# Side-chain swaps in a minibinder against an Actinomycetes carrier domain

The target was a carrier domain-containing protein from Actinomycetes.

Target sequence: MSVTATLDIVVRALAAQAGVAESSVDPDKPLSAVPGIESVKALRAITEIEDECDVVIPDDFLFETATVRELADFVAELAREGSTI

Starting binder: SNYTKAEVEAIKAGLLVIIDALLVIAENLLKELKKKSSPKSLENQKITERKIRKLKHYADAVRQADQGDVYVLGKIYPRLVNTLAKLRAIAN

All structures and binding outcomes here were computed predictions, and none was measured.

## The contact faces of helices 2 and 3

What Tyr58Trp produced was essentially unaltered predicted binding, so the starting design remained the incumbent. On binder helix 2, Tyr58 lay against the target's Leu43 and Phe63 and hydrogen-bonded to its Asp59. Tryptophan touched the same residues without that bond, suggesting that an aromatic ring mattered more here than the hydroxyl.

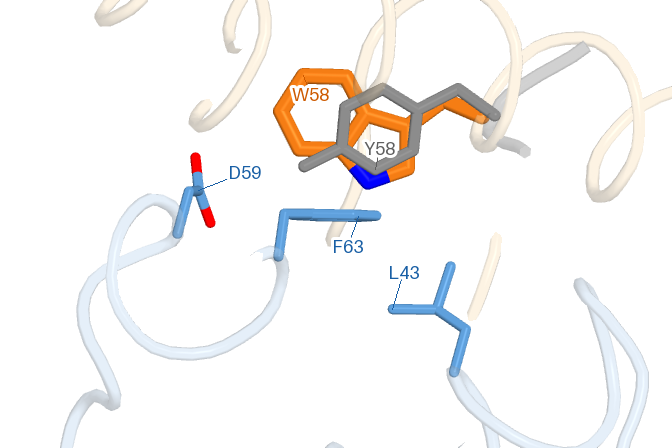
Tyr58Trp beside target Leu43, Asp59 and Phe63, with the old side chain in gray, the new one in orange and target residues in blue. Throughout, dashed lines are the polar contacts of just the one model drawn; the discussion ignores those that don't recur across predictions.

In terms of modelled binding, Asp60Ile with Ala65Val was a step backward from the incumbent. Binder Asp60, on helix 2, had only grazed target Ser39, and Ala65, in the following loop, had brushed target Val40. The variant could not be placed reliably. Branched hydrophobic side chains may have fitted this edge poorly, but neither swap could be blamed individually.

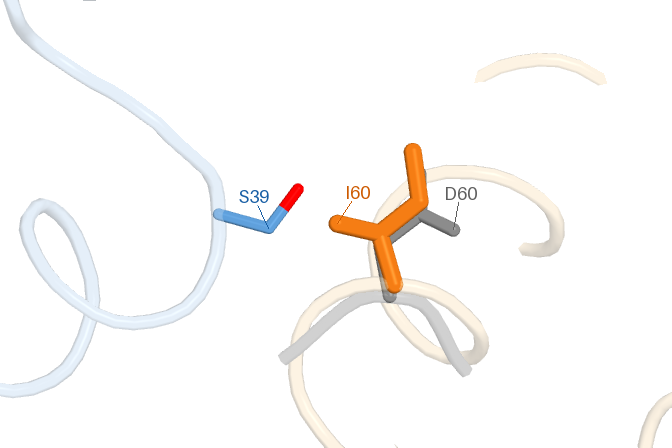
Asp60Ile with target Ser39.

If Val72Ile and Arg79Phe were made together, the prediction indicated, binding would probably be compromised. On helix 3, Val72 had rested on the target's helical Leu43, Arg44 and Thr47. Binder Arg79 had formed a salt bridge with target Glu50, hydrogen-bonded to the backbone of target Ile57 and leaned on target Asp59. No dependable complex emerged. Phenylalanine cannot supply those polar bonds, although crowding by the isoleucine could also have contributed.

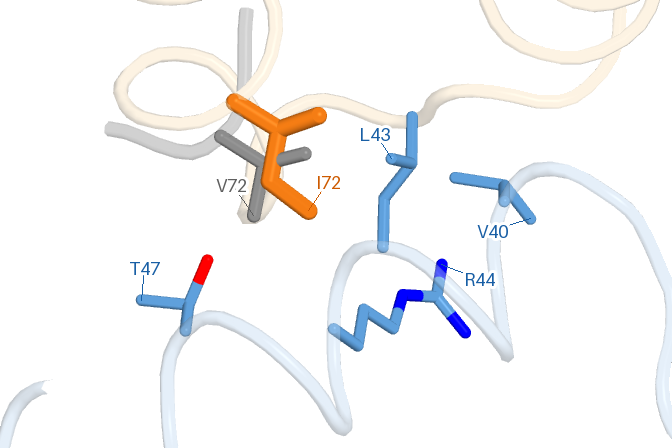
Val72Ile with target Val40, Leu43, Arg44 and Thr47.

Ile76Phe with Arg79Tyr produced far weaker predicted binding. Ile76, on helix 3, had sat against target Leu43, close to the polar network of binder Arg79. With aromatic rings at both positions, the binder's placement became uncertain. Extra bulk near Leu43, loss of the positive charge, or both could have been responsible.

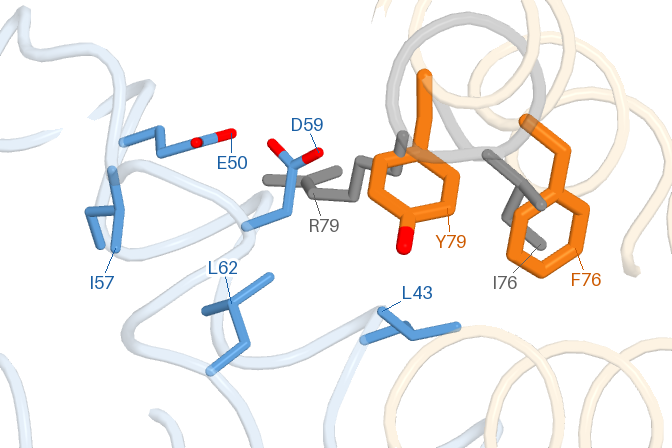
Ile76Phe and Arg79Tyr with target Leu43, Glu50, Ile57, Asp59 and Leu62.

## The connecting loop and neighbouring helix 2

For computed binding, Asp69Tyr was a large step backward. Asp69, in the loop before binder helix 3, had joined binder Asp66 in pairing with target Arg44. Tyrosine replaced a compact negative charge with a large neutral ring and left no trustworthy binding geometry, plausibly because the salt bridge had helped position the loop.

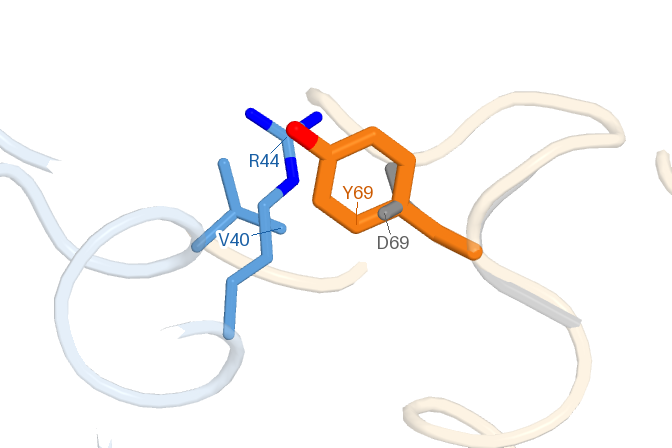
Asp69Tyr laid onto the earlier design's pose, with target Val40 and Arg44.

With His57Ile, the prediction was that binding would probably improve, and this variant became the incumbent. On helix 2, histidine had contacted target Phe63, whereas isoleucine reached target Ser39 as well. Binder Asp60 also settled against Ser39 and gained a hydrogen bond to it. A nonpolar side chain presumably suited the phenyl ring better and helped seat this stretch of helix.

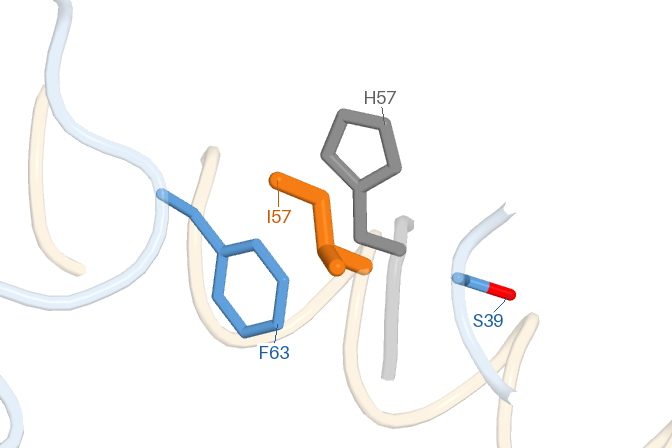
His57Ile with target Ser39 and Phe63.

What Arg53Tyr yielded was about the same predicted binding, and it was not kept. Neither side chain at this helix 2 position made persistent contact with the target, which was consistent with the lack of effect.

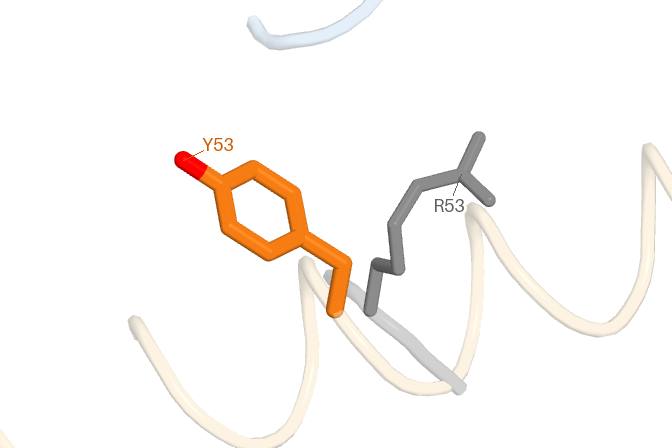
Arg53Tyr, with no target residue near enough to draw.

In modelled binding, Asp69Ala fell far behind the incumbent. Alanine removed the loop carboxylate that had paired with target Arg44, and the complex could no longer be modelled with confidence. Since a small replacement had now fared as poorly as a large one, the missing acid looked a better explanation than crowding.

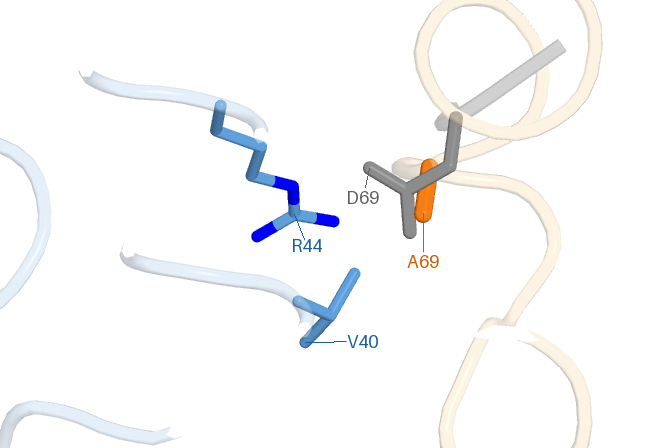
Asp69Ala with target Val40 and Arg44.

If Tyr58Phe were made, binding was expected to be largely untouched, so the incumbent stayed. In this background, Tyr58 contacted target Leu43 and Phe63 without a hydrogen bond to target Asp59. Phenylalanine preserved that packing and touched Asp59 too, again suggesting that the hydroxyl was dispensable.

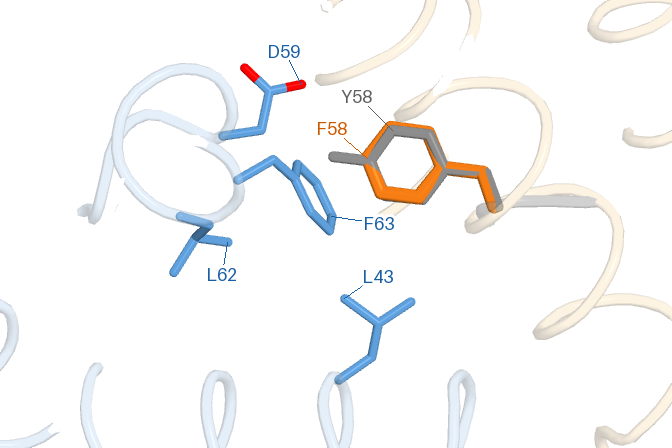
Tyr58Phe with target Leu43, Asp59, Leu62 and Phe63.

Asp69Trp produced much weaker computed binding. Tryptophan could not replace the salt bridge to target Arg44, and no reliable arrangement of the chains was found. An indole ring can stack against arginine, but that apparently offered no substitute for a negative charge in this binder loop.

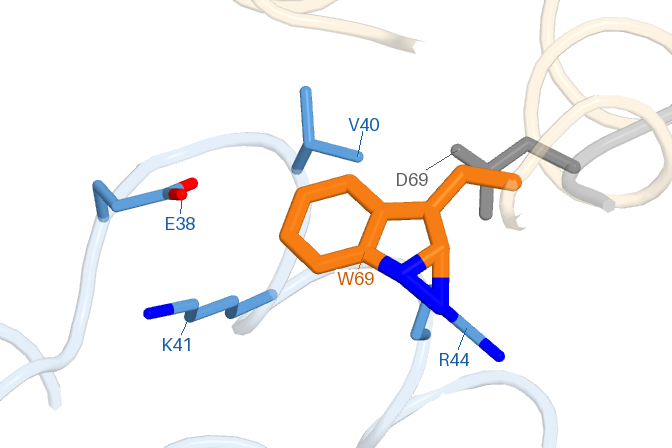
Asp69Trp with target Glu38, Val40, Lys41 and Arg44.

In terms of predicted binding, Ile57Asp was a step down from the incumbent. Binder Ile57 had spanned target Ser39 and Phe63, while aspartate only skimmed Ser39. Binder Lys54 lost its packing and salt bridge with target Asp59, and binder Tyr58 left Phe63, although binder Arg79 gained a bridge to Asp59. A carboxylate was probably a poor neighbour for the phenyl ring on an already acidic surface.

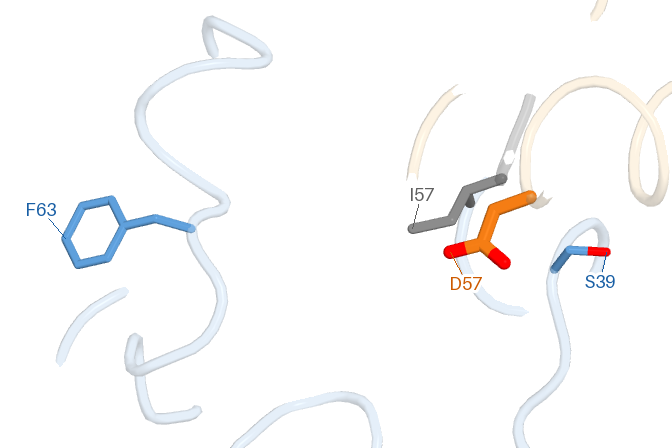
Ile57Asp with target Ser39 and Phe63.

## Around the target's acidic surface

Were Arg79His made, the model suggested, binding would probably suffer. The binder's arginine had reached Glu50, the Ile57 backbone, Asp59 and Leu62 on the target. Histidine kept only the packing against Asp59, and binder Lys86 lost its salt bridge to target Asp60. Being shorter and mostly neutral, histidine likely lacked both the reach and the charge for this site.

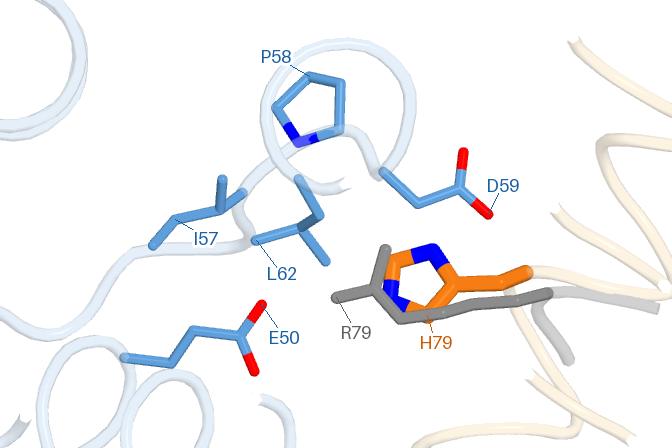
Arg79His with target Glu50, Ile57, Pro58, Asp59 and Leu62.

What Glu43Arg produced was tighter predicted binding, and it joined His57Ile in the incumbent. Neither residue at this helix 2 position held a lasting contact with the target, so the effect appeared indirect. Binder Lys51 gained a salt bridge to target Asp59, and binder Tyr58 exchanged target Phe63 for Leu62. Replacing a negative charge with a positive one may have made the binder more complementary to the acidic target.

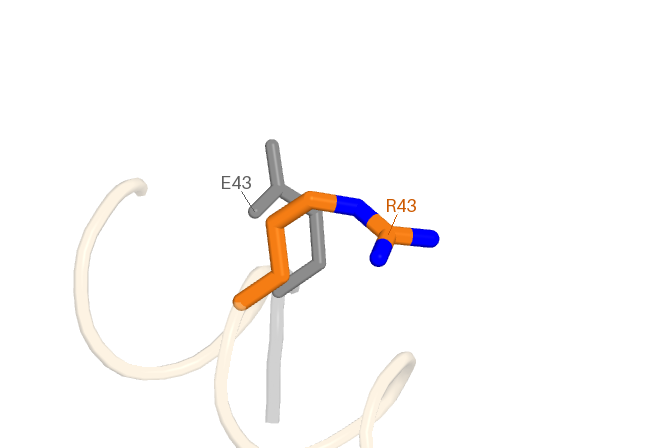
Glu43Arg, with no target residue close enough to show.

For modelled binding, Asp60Arg with Lys75Arg was a loss relative to the incumbent. Binder Arg60 still hydrogen-bonded to target Ser39 but no longer nestled against it, and the backbone of binder Ala61 lost its bond to that serine. On helix 3, Arg75 retained the lysine's salt bridge to target Glu50. The visible losses therefore centred on Ser39, though neither swap was tested alone.

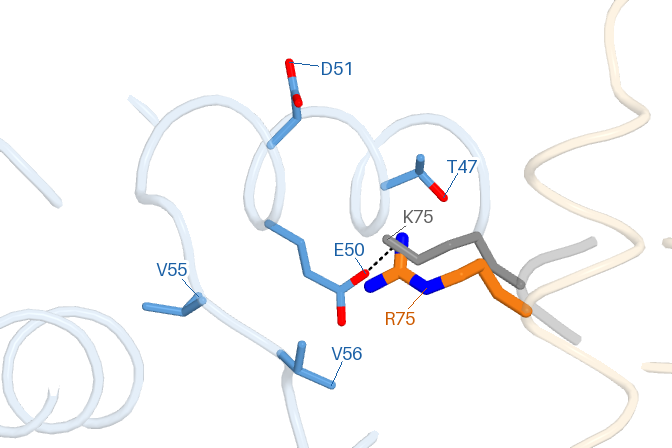
Lys75Arg with target Thr47, Glu50 and Asp51.

If Asn82Thr were made, binding was predicted to be severely compromised. Asn82, on helix 3, had only lightly touched target Asp59 and Asp60, and threonine had no consistent partner. Binder Lys51 lost its bridge to Asp59, and binder Lys54 lost hydrogen bonds to the target backbone at Asp59 and Leu62, while Lys54 and Tyr58 picked up contact with target Phe63. A β-branched residue may have shifted the helix, but the slight local contact did not explain so large a drop.

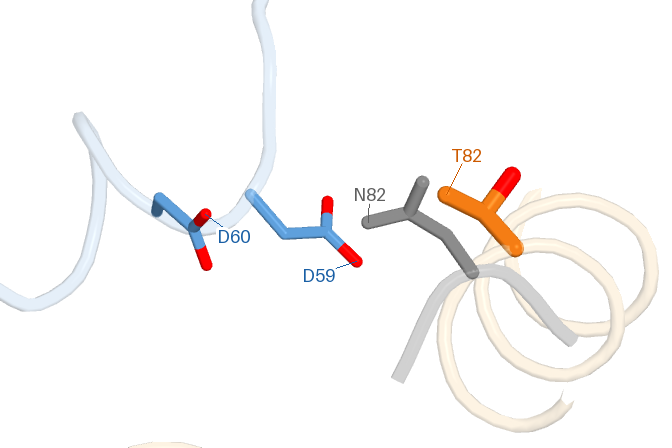
Asn82Thr with target Asp59 and Asp60.

## The helical faces and their margins

Ala61Val gave far weaker computed binding. On helix 2, Ala61 had been tucked against target Ser39, Val40 and Leu43, with its backbone hydrogen-bonded to Ser39. The valine variant had no convincing docked arrangement. The helices probably approached too closely here to accommodate the extra methyl groups.

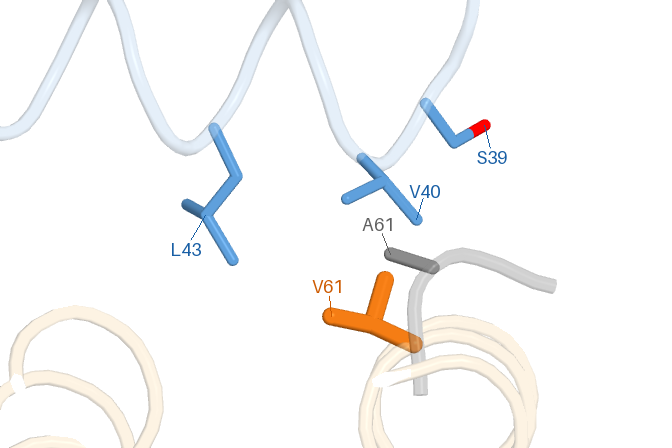
Ala61Val with target Ser39, Val40 and Leu43.

In predicted binding, Arg53Tyr, now tried with Arg43 present, was a step backward. Arginine had made no sustained contact, and tyrosine just grazed target Phe63. Binder Ile57 regained contact with target Ser39, but binder Lys51 lost its bridge to target Asp59, and binder Lys54 and Tyr58 lost their respective hydrogen bond and packing with target Leu62. Since the swap had been neutral earlier, its cost seemed to depend on the surrounding sequence.

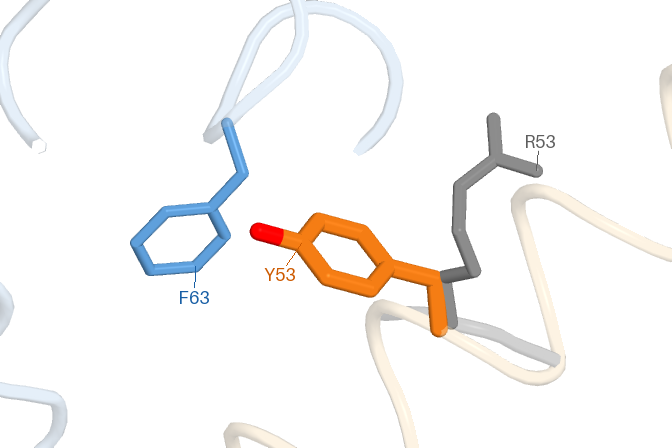
Arg53Tyr with target Phe63.

Had Tyr58Arg and Tyr71Phe been adopted together, binding would, by prediction, have been badly compromised. Binder Tyr58 had covered target Leu43 and Leu62 and hydrogen-bonded to target Asp59. Tyr71, on helix 3, had lain against target Thr47 and Asp51, hydrogen-bonding to the latter. The variant's position on the target was unresolved. A charge among the leucines and the loss of the Tyr71 hydroxyl were both plausible causes, and they could not be separated.

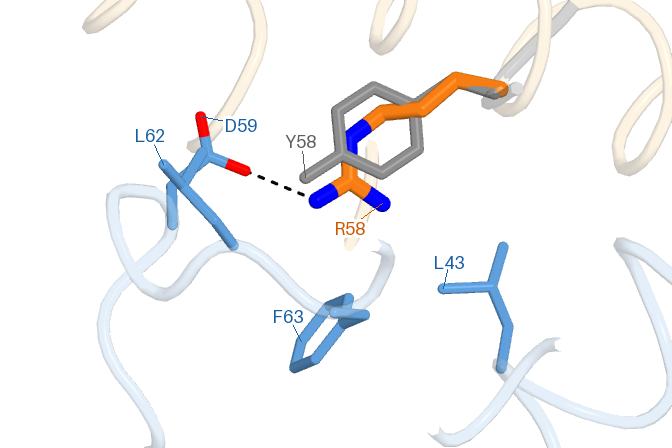
Tyr58Arg with target Leu43, Asp59, Leu62 and Phe63.

What Arg53Tyr with Pro78Val produced was tighter predicted binding, and both swaps entered the incumbent. Binder Tyr53 again brushed target Phe63, while position 78, on helix 3, had no stable target contact before or after. Binder Lys51 and Lys54 lost salt bridges to target Asp59, and binder Tyr58 left target Leu62, so the contacts did not explain the gain. Because Arg53Tyr alone had weakened the same incumbent, the comparison pointed to Pro78Val, at least alongside Tyr53. Proline lacks the backbone hydrogen used in helical bonding, and replacing it may have steadied the helix next to Arg79.

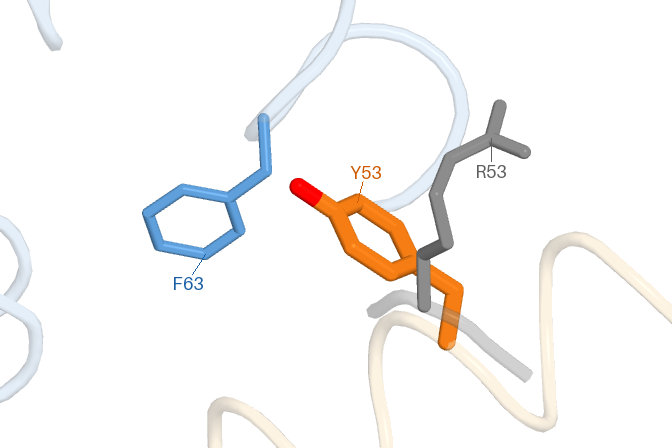
Arg53Tyr, from the paired variant, with target Phe63.

## The whole interface

The best design overall carried Glu43Arg, Arg53Tyr, His57Ile and Pro78Val. It was predicted to bind far better than the start, with a confidently modelled interface.

Final binder: SNYTKAEVEAIKAGLLVIIDALLVIAENLLKELKKKSSPKSLRNQKITERKIYKLKIYADAVRQADQGDVYVLGKIYVRLVNTLAKLRAIAN

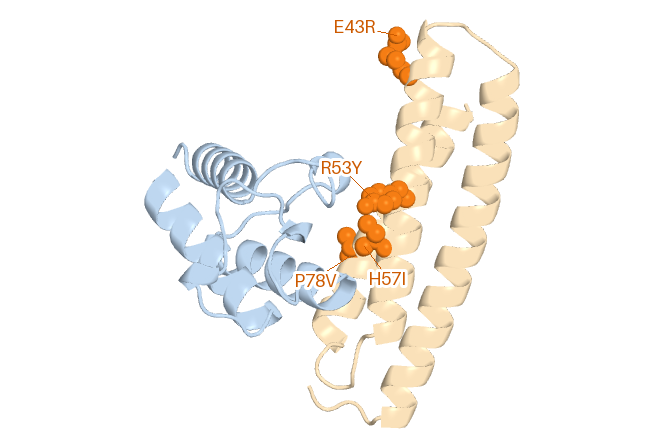
The final complex, with the target in pale blue, the binder in pale orange and side chains that differ from the start as orange spheres.

The predictions favored a closely fitted nonpolar centre over the target's Val40, Leu43 and Phe63. On the binder, that meant isoleucine at 57, an aromatic ring at 58 and a small alanine at 61. Binder Val72 and Ile76 completed the packing, while Asp60 and Tyr71 hydrogen-bonded to target Ser39 and Asp51 respectively, though these positions were only changed in pairs with others.

Around that centre, the predictions favored matching charges. Binder Asp69, accompanied by Asp66, faced target Arg44. Binder Lys75 and the long Arg79 met target Glu50, and binder Lys51 and Lys54 lined the target's acidic stretch from Asp59 to Glu64. At the edge of the interface and beyond, the preferred binder kept Asn82 and had arginine at 43 and valine in place of Pro78.

The binder changes to avoid, on these predictions, were removing the acid at 69, adding one at 57, enlarging Ala61 to valine, putting threonine at 82 and trading Arg79 for a side chain without its reach and charge.